Engineer: Which surface does this nanobody cover? The target is a methyltransferase type 11 domain-containing protein from Actinomycetes.

Target sequence: MSALVPRDEVVDTRVVTSEPFGMFEAMYAGAEAGGAEPPWDYGAPRPQFVEWAEAQDLSGGGRPALVIGCGYGADAEFLASLGFLTTAFDFAPTAIAGARRKHPDSQVNYLVADVLHLPREWQGVFDLVVESLTVQSMPPEQHPVAARNIAALVAPEGTLLVLATTREEDSEVKGPPWPLTRAELKEFVDGDLVMRRLERIEGGSWWRAELSRGRERPDASANQAASDP

Starting binder: QVQLQESGGGLVQPGSSLRLSCAASGFTFDDYVMAWVRQAPGKGPEWVSSISPSIGISWYATSVKGRFSISRDNPSKTLYLQMNSLRPEDSAVYYCARLGRGPRPFEYDYRGQGTQVTVSS

Folding the sequences together gives this model.
């Protein structure tokens, strides 16, 4: 069964196409009832994310991190295991219920939230933000606002990692999902949050983008503390 | 220069509450993740809780989740820890700590002298 194939959950008397939320929620609800796990949620962190983290010997050091579209939480638990103070959200309430059940002793903050309506208090908070395959689950007209909302979460000197499947600029979009074009990856650029690396990986079928924010100003107290004997 | 001064500790019975305070000076308090760390006799330091600069997000160790509440008042440069339902295993010196910043920060670059919390039945 493909993640894109709607379940037979049609309840409207009009012509009904399966909504992406309804399909994802139904798959998680089926898994919670003891049925098959959603095919997109393997219970292990995304290999492309792990490879990126290992290549730079990533360590959390008590810094805040955020995982967008966390599903059952494997990526978030991976970040927490590296020492990040981790928050993770998903639009699907049953995904979050499953993540909490799978990780009952976790320090990760698992929340139901909508990337289009994030709390203003989250702006500039996270030293690492990981977006994996979530923007592409939304209609393309929402991609720019989602990218801007995600970019705003990145702290000074912080990093944004974006993982998405590829789409060529002129290809017809028949979602869901709506894979990202190179131009859409540039929509994550925001002021002093700039693209540091943009890669096609997995034989060109995936984007991996790394963006970083410049510091707004030197922290004289932090520099002084770091230089004290 | 950077100064962190904890207060509010004491000797209490199990089940009691205490509120710790930390007065901060000598740095831009509003720009930092702040934390409480505790150390019991014969044990290493244990992270208790952290709070984001904007007070919108808090993190807790599993041992204190649901019992402790961290907060901050940025205008007064003060960090708080409300500790409810105290247990003997919560007995420790509690330190207010600042998370370091920069390309390879130490986890905490400054802490105060600490305040003693003793929970004794």
């Amino acid at each position: 069964m493909s993640a894109l194939v709607p379940r037979d959950e049609v309840v409207d008397t009009r012509v009904v196409t399966s909504e992406p939320f309804g399909m994802f929620e139904a798959m998680y609800a089926g898994a919670e009832a003891g049925g098959a796990e959603p095919p997109w949620d393997y219970g292990a962190p995304r290999p492309q994310f792990v490879e990126w983290a290992e290549a730079q010997d990533l360590s959390g050091g008590g810094r805040p991190a955020l995982v967008i579209g966390c599903g059952y939480g494997a990526d978030a638990e991976f970040l927490a295991s590296l020492g990040f103070l981790t928050t993770a959200f998903d639009f699907a309430p049953t995904a979050i219920a499953g993540a909490r059940r799978k990780h009952p002793d976790s320090q990760v903050n698992y929340l139901v939230a909508d990337v289009l309506h994030l709390p203003r208090e989250w702006q500039g908070v996270f030293d690492l933000v990981v977006e994996s395959l979530t923007v592409q689950s939304m209609p393309p007209e929402q991609h720019p606002v989602a990218a801007r909302n995600i970019a705003a979460l990145v702290a000074p000197e912080g990093t944004l990692l974006v993982l998405a499947t590829t789409r060529e600029e002129d290809s017809e979009v028949k979602g869901p999902p709506w894979p990202l074009t190179r131009a859409e990856l540039k929509e994550f650029v925001d002021g002093d949050l700039v693209m540091r690396r943009l890669e096609r990986i997995e034989g060109g079928s995936w984007w991996r983008a790394e963006l970083s924010r410049g510091r707004e100003r030197p922290d004289a107290s932090a520099n002084q503390a770091a230089s004290d004997p | 220069q950077v100064q962190l001064q904890e207060s509010g500790g004491g000797l209490v019975q199990p089940g009691s509450s205490l509120r710790l305070s930390c007065a901060a000076s000598g740095f831009t308090f509003d720009d930092y993740v702040m934390a409480w760390v505790r150390q019991a006799p014969g044990k290493g330091p244990e992270w208790v809780s952290s709070i984001s600069p904007s007070i919108g997000i808090s993190w807790y160790a599993t041992s204190v989740k649901g019992r402790f509440s961290i907060s901050r008042d940025n205008p007064s440069k003060t960090l708080y820890l409300q500790m409810n339902s105290l247990r003997p295993e919560d007995s420790a010196v509690y330190y207010c700590a600042r998370l370091g910043r920069g390309p390879r920060p130490f986890e905490y670059d400054y802490r105060g002298q600490g305040t003693q919390v003793t929970v004794s039945s």

Analyst: It covers a hydrophobic patch and its neighboring loops. Binder Val33, Trp47 and Trp59 rest on target Pro64 and Leu85, while binder Ile57 meets target Trp122 and Phe126. In the binder's CDR3, Leu99 and Glu107 lie along the target's Gly61 to Arg63 loop. Numbering is sequential along each chain, without an antibody scheme. However believable, these structures and binding effects are computed, not measured.

Engineer: What happens when the binder takes p.Ser54Gln, p.Gly56Tyr, p.Pro103His and p.Asp109Lys?

Analyst: The mutant ranks far worse than the start and cannot be placed reliably. In CDR2, Ser54 originally hydrogen-bonds to the backbone of target Glu121, which Gly56 grazes. Larger residues may crowd that spot, though the two CDR3 mutations could also matter.

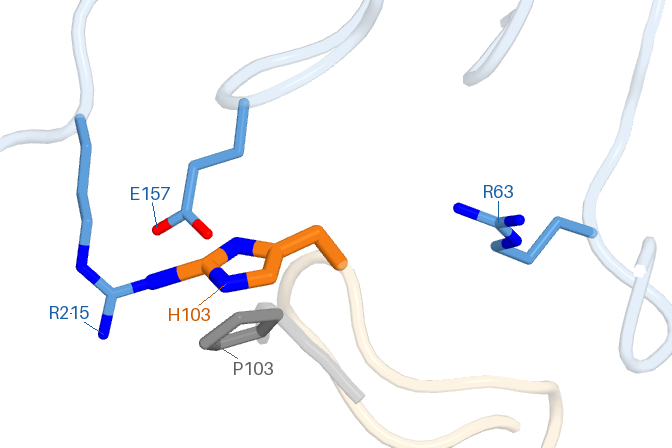
Binder p.Pro103His near target Arg63, Glu157 and Arg215, with the old side chain gray, the new one orange and target residues blue. Here and below, any dashes link polar atoms that lie close in one sampled model; only those that persist from model to model count as bonds in the text.

Engineer: And p.Asp30Ser with p.Tyr108Phe?

Analyst: Also far worse, with no dependable binding mode. Neither Asp30 in CDR1 nor Tyr108 in CDR3 steadily touches the target, so contacts don't explain it.

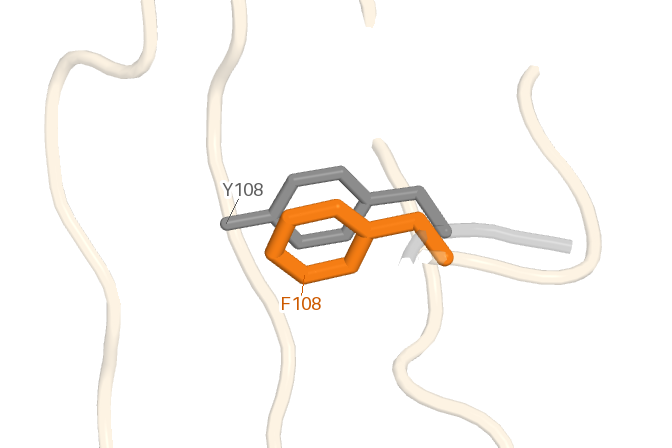
Binder p.Tyr108Phe, with no target residue close enough to draw.

Engineer: How about p.Ser52Ile and p.Leu99Gln?

Analyst: That pair ranks far worse, and its placement is uncertain. In the start, binder Ser52 sits against target Val125, and Leu99 against target Gly62 and Arg63. Isoleucine may be too bulky, or polar glutamine may replace leucine poorly.

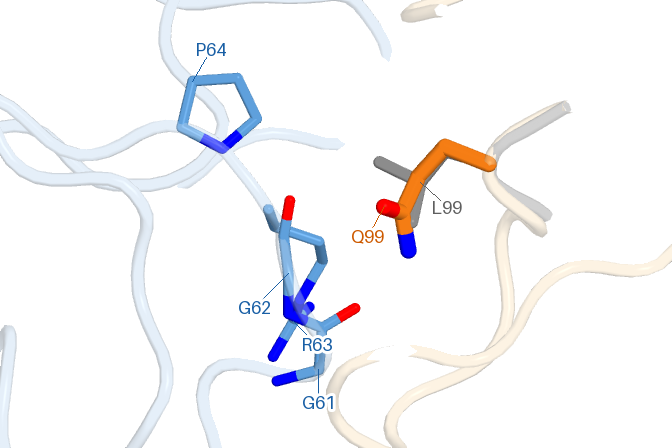
Binder p.Leu99Gln overlaid on the earlier pose, beside target Gly61 to Pro64.

Engineer: What about p.Thr28His, p.Ile57Val, p.Glu107Ser and p.Tyr110Leu?

Analyst: Far worse than the start, without a trustworthy pose. Only Ile57 and Glu107 have steady contacts to lose, the latter with target Gly61. Shorter valine may reach target Trp122 and Phe126 less well, but its effect isn't isolated.

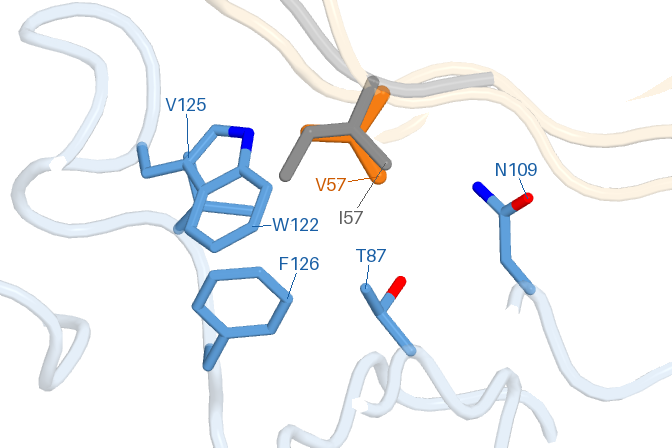
Binder p.Ile57Val near target Trp122, Val125 and Phe126.

Engineer: And p.Ile57Leu with p.Phe106Gly?

Analyst: This ranks better and becomes the current lead. Leu57 keeps both aromatic partners with a differently branched side chain. Binder Phe106 has no steady contact, whereas Gly106 brushes target Gly60, Gly61 and Arg63, and binder Pro105 now leans on that arginine. Removing the ring may let CDR3 settle closer, though either mutation could be responsible.

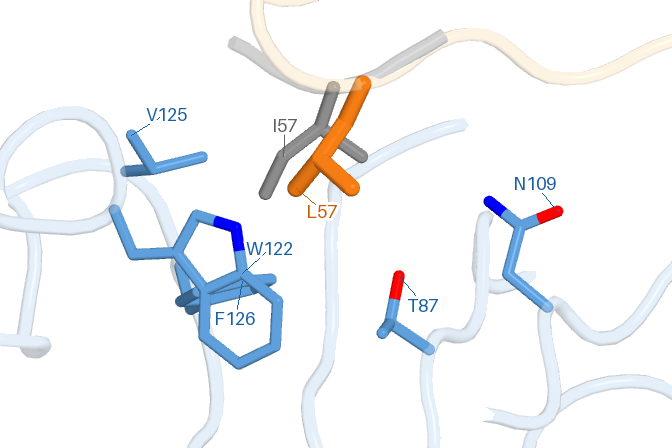
Binder p.Ile57Leu near target Thr87, Trp122 and Phe126.

Engineer: What do p.Ser54Gly and p.Pro103Ser do?

Analyst: They rank better, and both carry forward. Position 54 gives up its hydrogen bond to target Glu121, while 103 has no steady partner either way. Binder Leu57 gains target Thr87, and binder Pro105 loosens from target Arg63. More flexible loops might help the leucine seat itself.

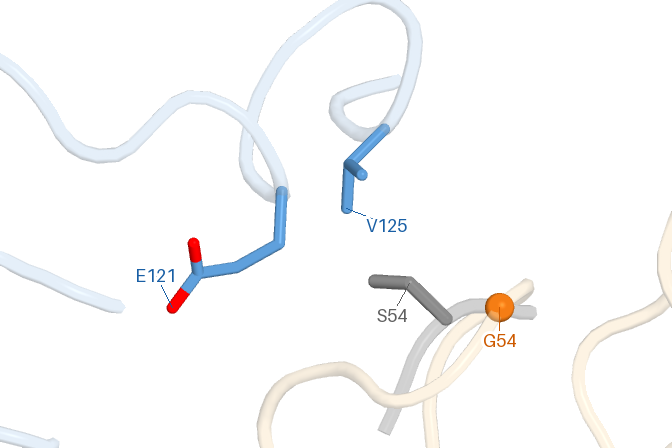
Binder p.Ser54Gly near target Glu121 and Val125.

Engineer: How do p.Ser52Trp and p.Gly102Ala fare?

Analyst: Far worse than the current lead, with no reliable placement. Binder Ser52 only skims target Val125, as Gly102 does target Glu157. Tryptophan may not fit, echoing isoleucine at 52, but both come with another mutation.

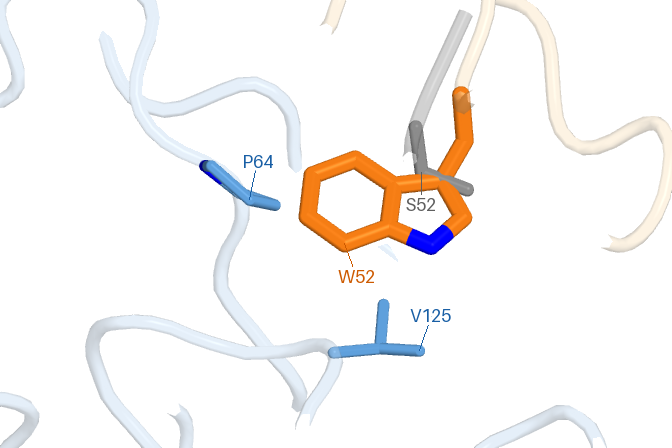
Binder p.Ser52Trp near target Pro64 and Val125.

Engineer: And p.Ser50Met with p.Gly106Asn?

Analyst: The ranking is far worse and the pose unresolved. Both replace small residues at the target's surface: Ser50 by target Leu85, and Gly106 by target Gly61 and Arg63. Space may be limited at either site.

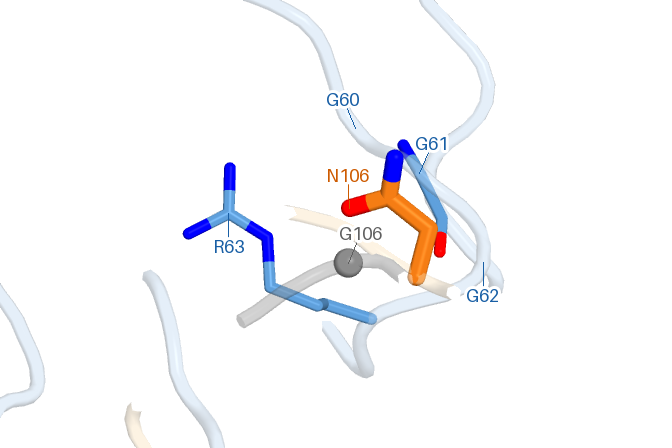
Binder p.Gly106Asn beside target Gly60 to Arg63.

Engineer: What about p.Ser58Asp and p.Gly106Thr?

Analyst: This mutant ranks worse. Asp58 retains the backbone hydrogen bond to target Asn109, and Thr106 presses against target Arg63 and hydrogen-bonds to it. The pose shifts, bringing binder Ser50 onto target Leu85. These added contacts don't account for the decline.

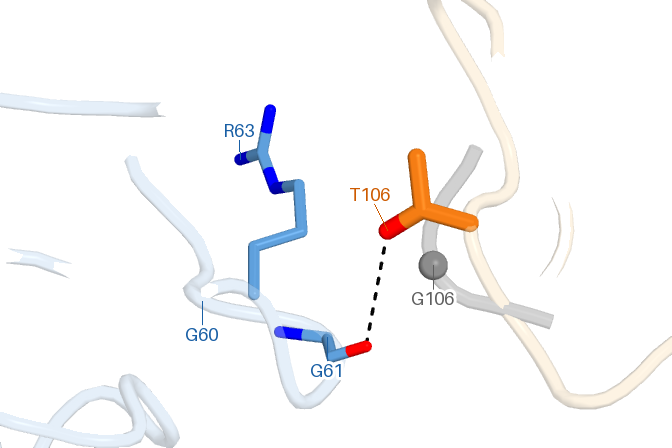
Binder p.Gly106Thr near target Gly60, Gly61 and Arg63, with the old binder overlaid on the new pose.

Engineer: And p.Trp59Ser with p.Leu99Glu?

Analyst: Far worse, and no convincing pose emerges. In the current lead, CDR2's Trp59 spans target Pro64, Leu85 and Thr86 and hydrogen-bonds to that threonine's backbone. Serine cannot cover as much. Glutamate at 99 might pair with target Arg63, but it sacrifices leucine's nonpolar contact there.

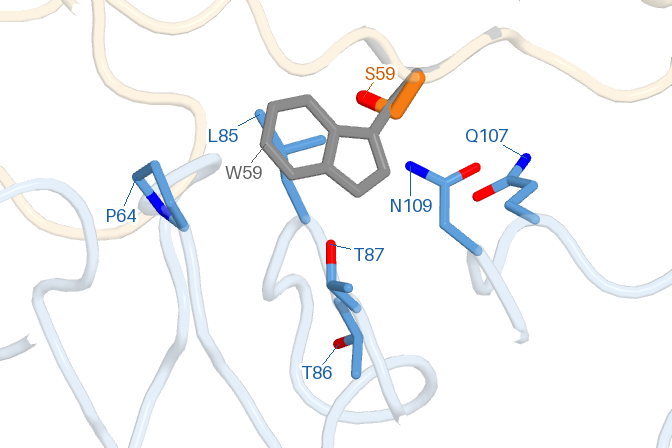
Binder p.Trp59Ser overlaid on the earlier pose, near target Pro64, Leu85 and Thr86.

Engineer: What comes of p.Ser52Trp, p.Leu57His, p.Trp59Thr and p.Gly102Asn?

Analyst: Together they rank far worse, leaving the binding mode uncertain. Binder Leu57 and Trp59 cover much of the hydrophobic patch, so more polar replacements plausibly hurt. Bulk at 52 is again a suspect.

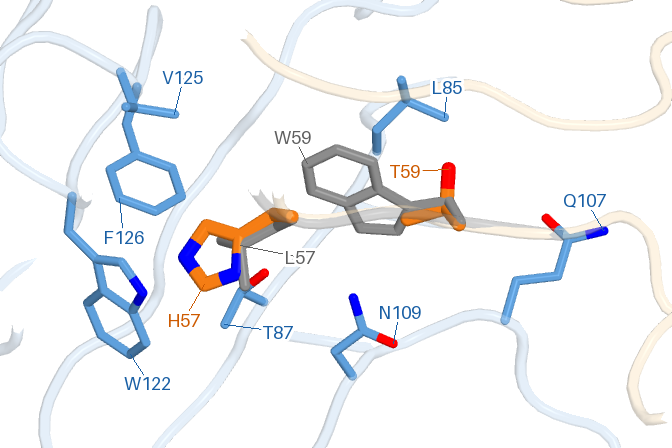
Binder p.Trp59Thr and p.Leu57His overlaid on the earlier pose, near target Leu85, Trp122 and Phe126.

Engineer: How about p.Val33Met and p.Leu99Ser?

Analyst: That mutant ranks far worse. In a shifted pose, CDR1's Met33 keeps target Pro64 and adds Leu85, and binder Pro105 meets target Gly61. Ser99, however, loses target Arg63. Every mutant replacing Leu99 so far fares badly, suggesting its packing matters, though none changes it alone.

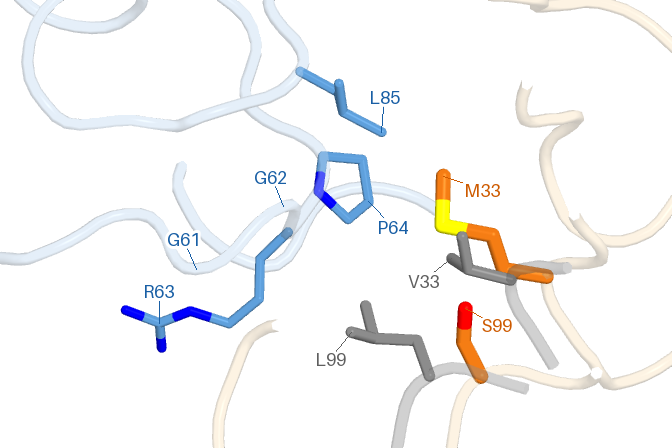
Binder p.Val33Met and p.Leu99Ser near target Arg63, Pro64 and Leu85.

Engineer: And p.Asp30Ser with p.Pro105Arg?

Analyst: Better, making this the current lead. Where proline merely grazes target Arg63, Arg105 forms salt bridges with target Asp127 and Glu157 and hydrogen-bonds to the latter's backbone. That may outweigh its nearness to positively charged Arg63. As the pose moves, binder Ser50 gains target Leu85 and binder Leu57 loses target Thr87. Ser30 carries forward without a steady contact.

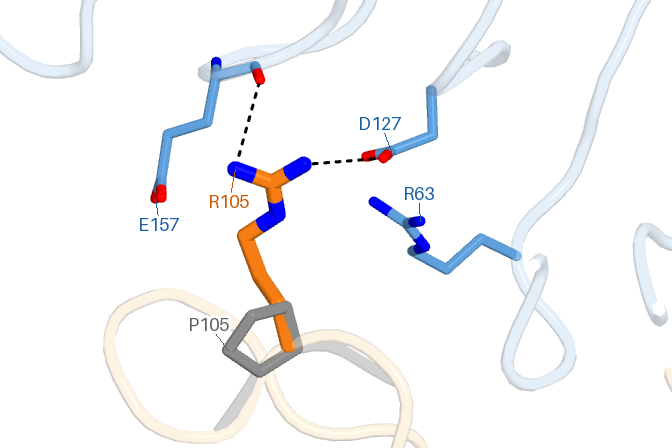
Binder p.Pro105Arg near target Arg63, Asp127 and Glu157.

Engineer: What do p.Ser52Ala and p.Glu107Gly change?

Analyst: The rank is about level, so neither is kept. Ala52 skims target Val125 as serine does. Gly107 turns a glancing contact with target Gly61 into a hydrogen bond between backbones. The binder shifts, its Arg104 bonding to target Gln56 and Arg63, while its Arg105 trades bonds to target Asp127 and the Glu157 backbone for the Asp57 backbone. Gains and losses may cancel.

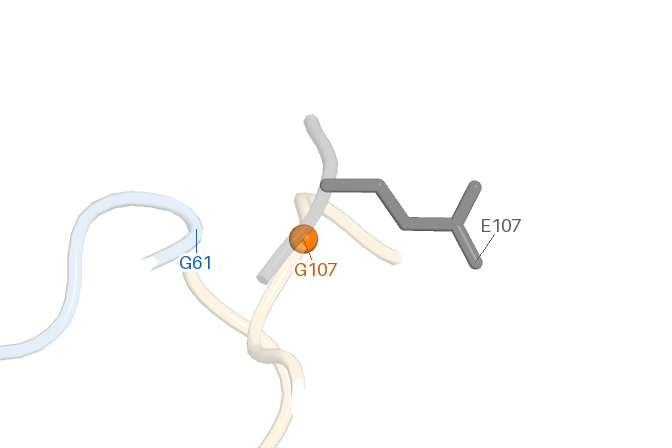
Binder p.Glu107Gly beside target Gly61.

Engineer: And p.Pro53Ser with p.Arg105Tyr?

Analyst: These rank far worse. The pose changes, and Tyr105 only brushes target Gly60 and Gly61, with no salt bridges. Ser53 loses proline's light touch on target Val125. Lost charge or a looser CDR2 could be responsible.

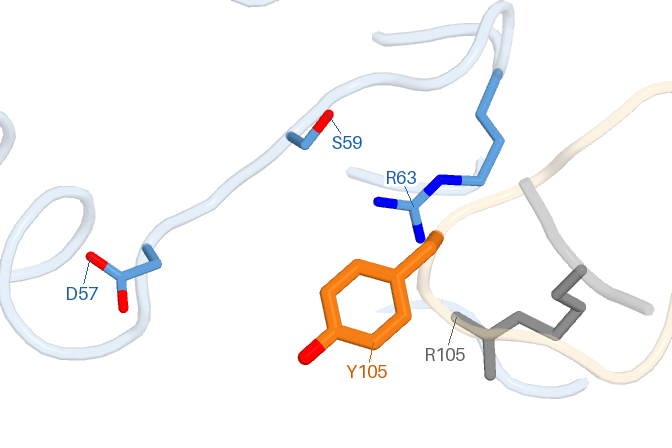
Binder p.Arg105Tyr near target Asp57, Ser59 and Arg63, with the old binder overlaid on the new pose.

Engineer: What about p.Ile55Gly, p.Gly100Ala, p.Ser103Asn and p.Glu107Gly?

Analyst: The mutant ranks better and becomes the current lead. With the pose shifted, binder Gly107 and Arg104 use their backbones to hydrogen-bond to target Gly61 and Arg63, respectively. Binder Arg105 loses its bonds to target Asp127 and the Glu157 backbone, but escapes the like charge of Arg63. Gly55 drops a faint contact with target Glu121, Asn103 grazes target Arg63, and Ala100 has no steady partner. Backbone pairing may help, yet it also appears in the mutant that ranks level, so the other mutations may contribute.

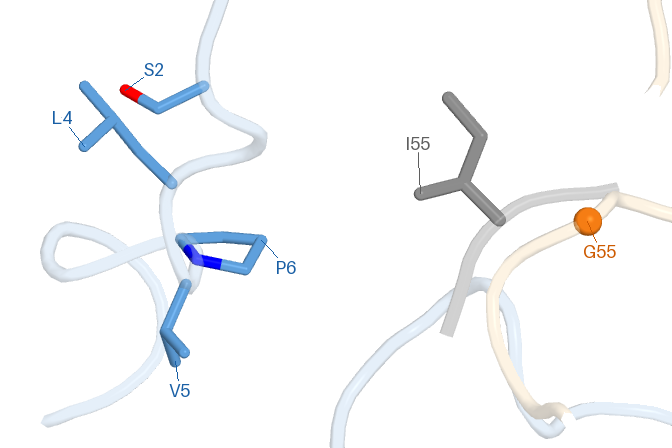
Binder p.Ile55Gly with target Ser2, Leu4, Val5 and Pro6.

Engineer: And p.Gly102Leu with p.Asp109Gly?

Analyst: Far worse. Leu102 still only skims target Glu157, and Gly109 loses a slight contact with target Ala226. The binder repositions, its Tyr108 gaining target Gly62, but Ser50 and Trp59 lose packing against target Leu85 and Thr86, respectively. Binder Thr62 also loses its hydrogen bond to target Asp105. Changes in CDR3 seem able to disturb distant contacts.

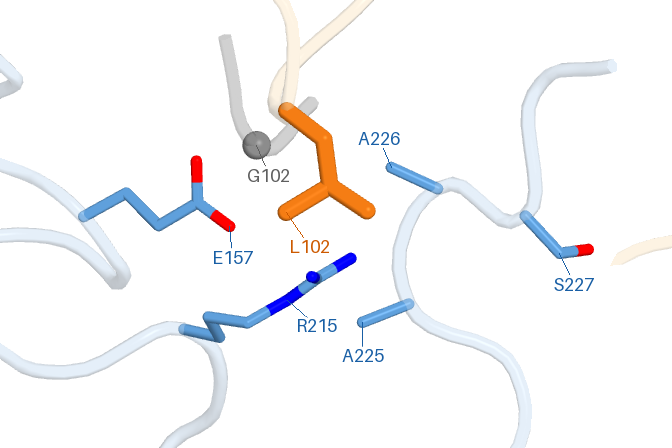
Binder p.Gly102Leu near target Glu157, Arg215 and Ala226, with the old binder overlaid on the new pose.

Engineer: Which design is best overall?

Analyst: The one carrying p.Asp30Ser, p.Ser54Gly, p.Ile55Gly, p.Ile57Leu, p.Gly100Ala, p.Pro103Asn, p.Pro105Arg, p.Phe106Gly and p.Glu107Gly. It ranks far better than the start, with a confidently predicted interface.

Final binder: QVQLQESGGGLVQPGSSLRLSCAASGFTFSDYVMAWVRQAPGKGPEWVSSISPGGGLSWYATSVKGRFSISRDNPSKTLYLQMNSLRPEDSAVYYCARLARGNRRGGYDYRGQGTQVTVSS

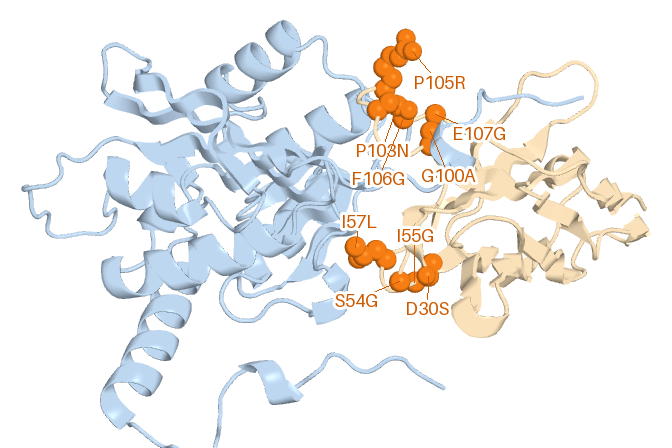
The whole final complex, with the target pale blue, the binder pale orange and side chains differing from the start as orange spheres.

Engineer: So what does this target want from a binder?

Analyst: The predictions favor a hydrophobic center: binder Val33, Trp47 and Trp59 over target Pro64 and Leu85, Leu57 against target Trp122 and Phe126, and Leu99 along target Gly62 and Arg63. Around it, the backbones of binder Ser58, Arg104 and Gly107 supply hydrogen bonds. Framework Thr62 and Lys65 bond to the target's backbone, and binder Arg111 pairs with target Asp228.

They also favor small residues at binder positions 50 and 52, glycine at 54, 55, 106 and 107, and arginine at 105, although its salt bridges don't appear essential. They argue against bulk at 50, 52 or 54, polar replacements at 57, 59 or 99, and replacing Gly102. Because the mutations come in groups, each single-position preference remains an inference.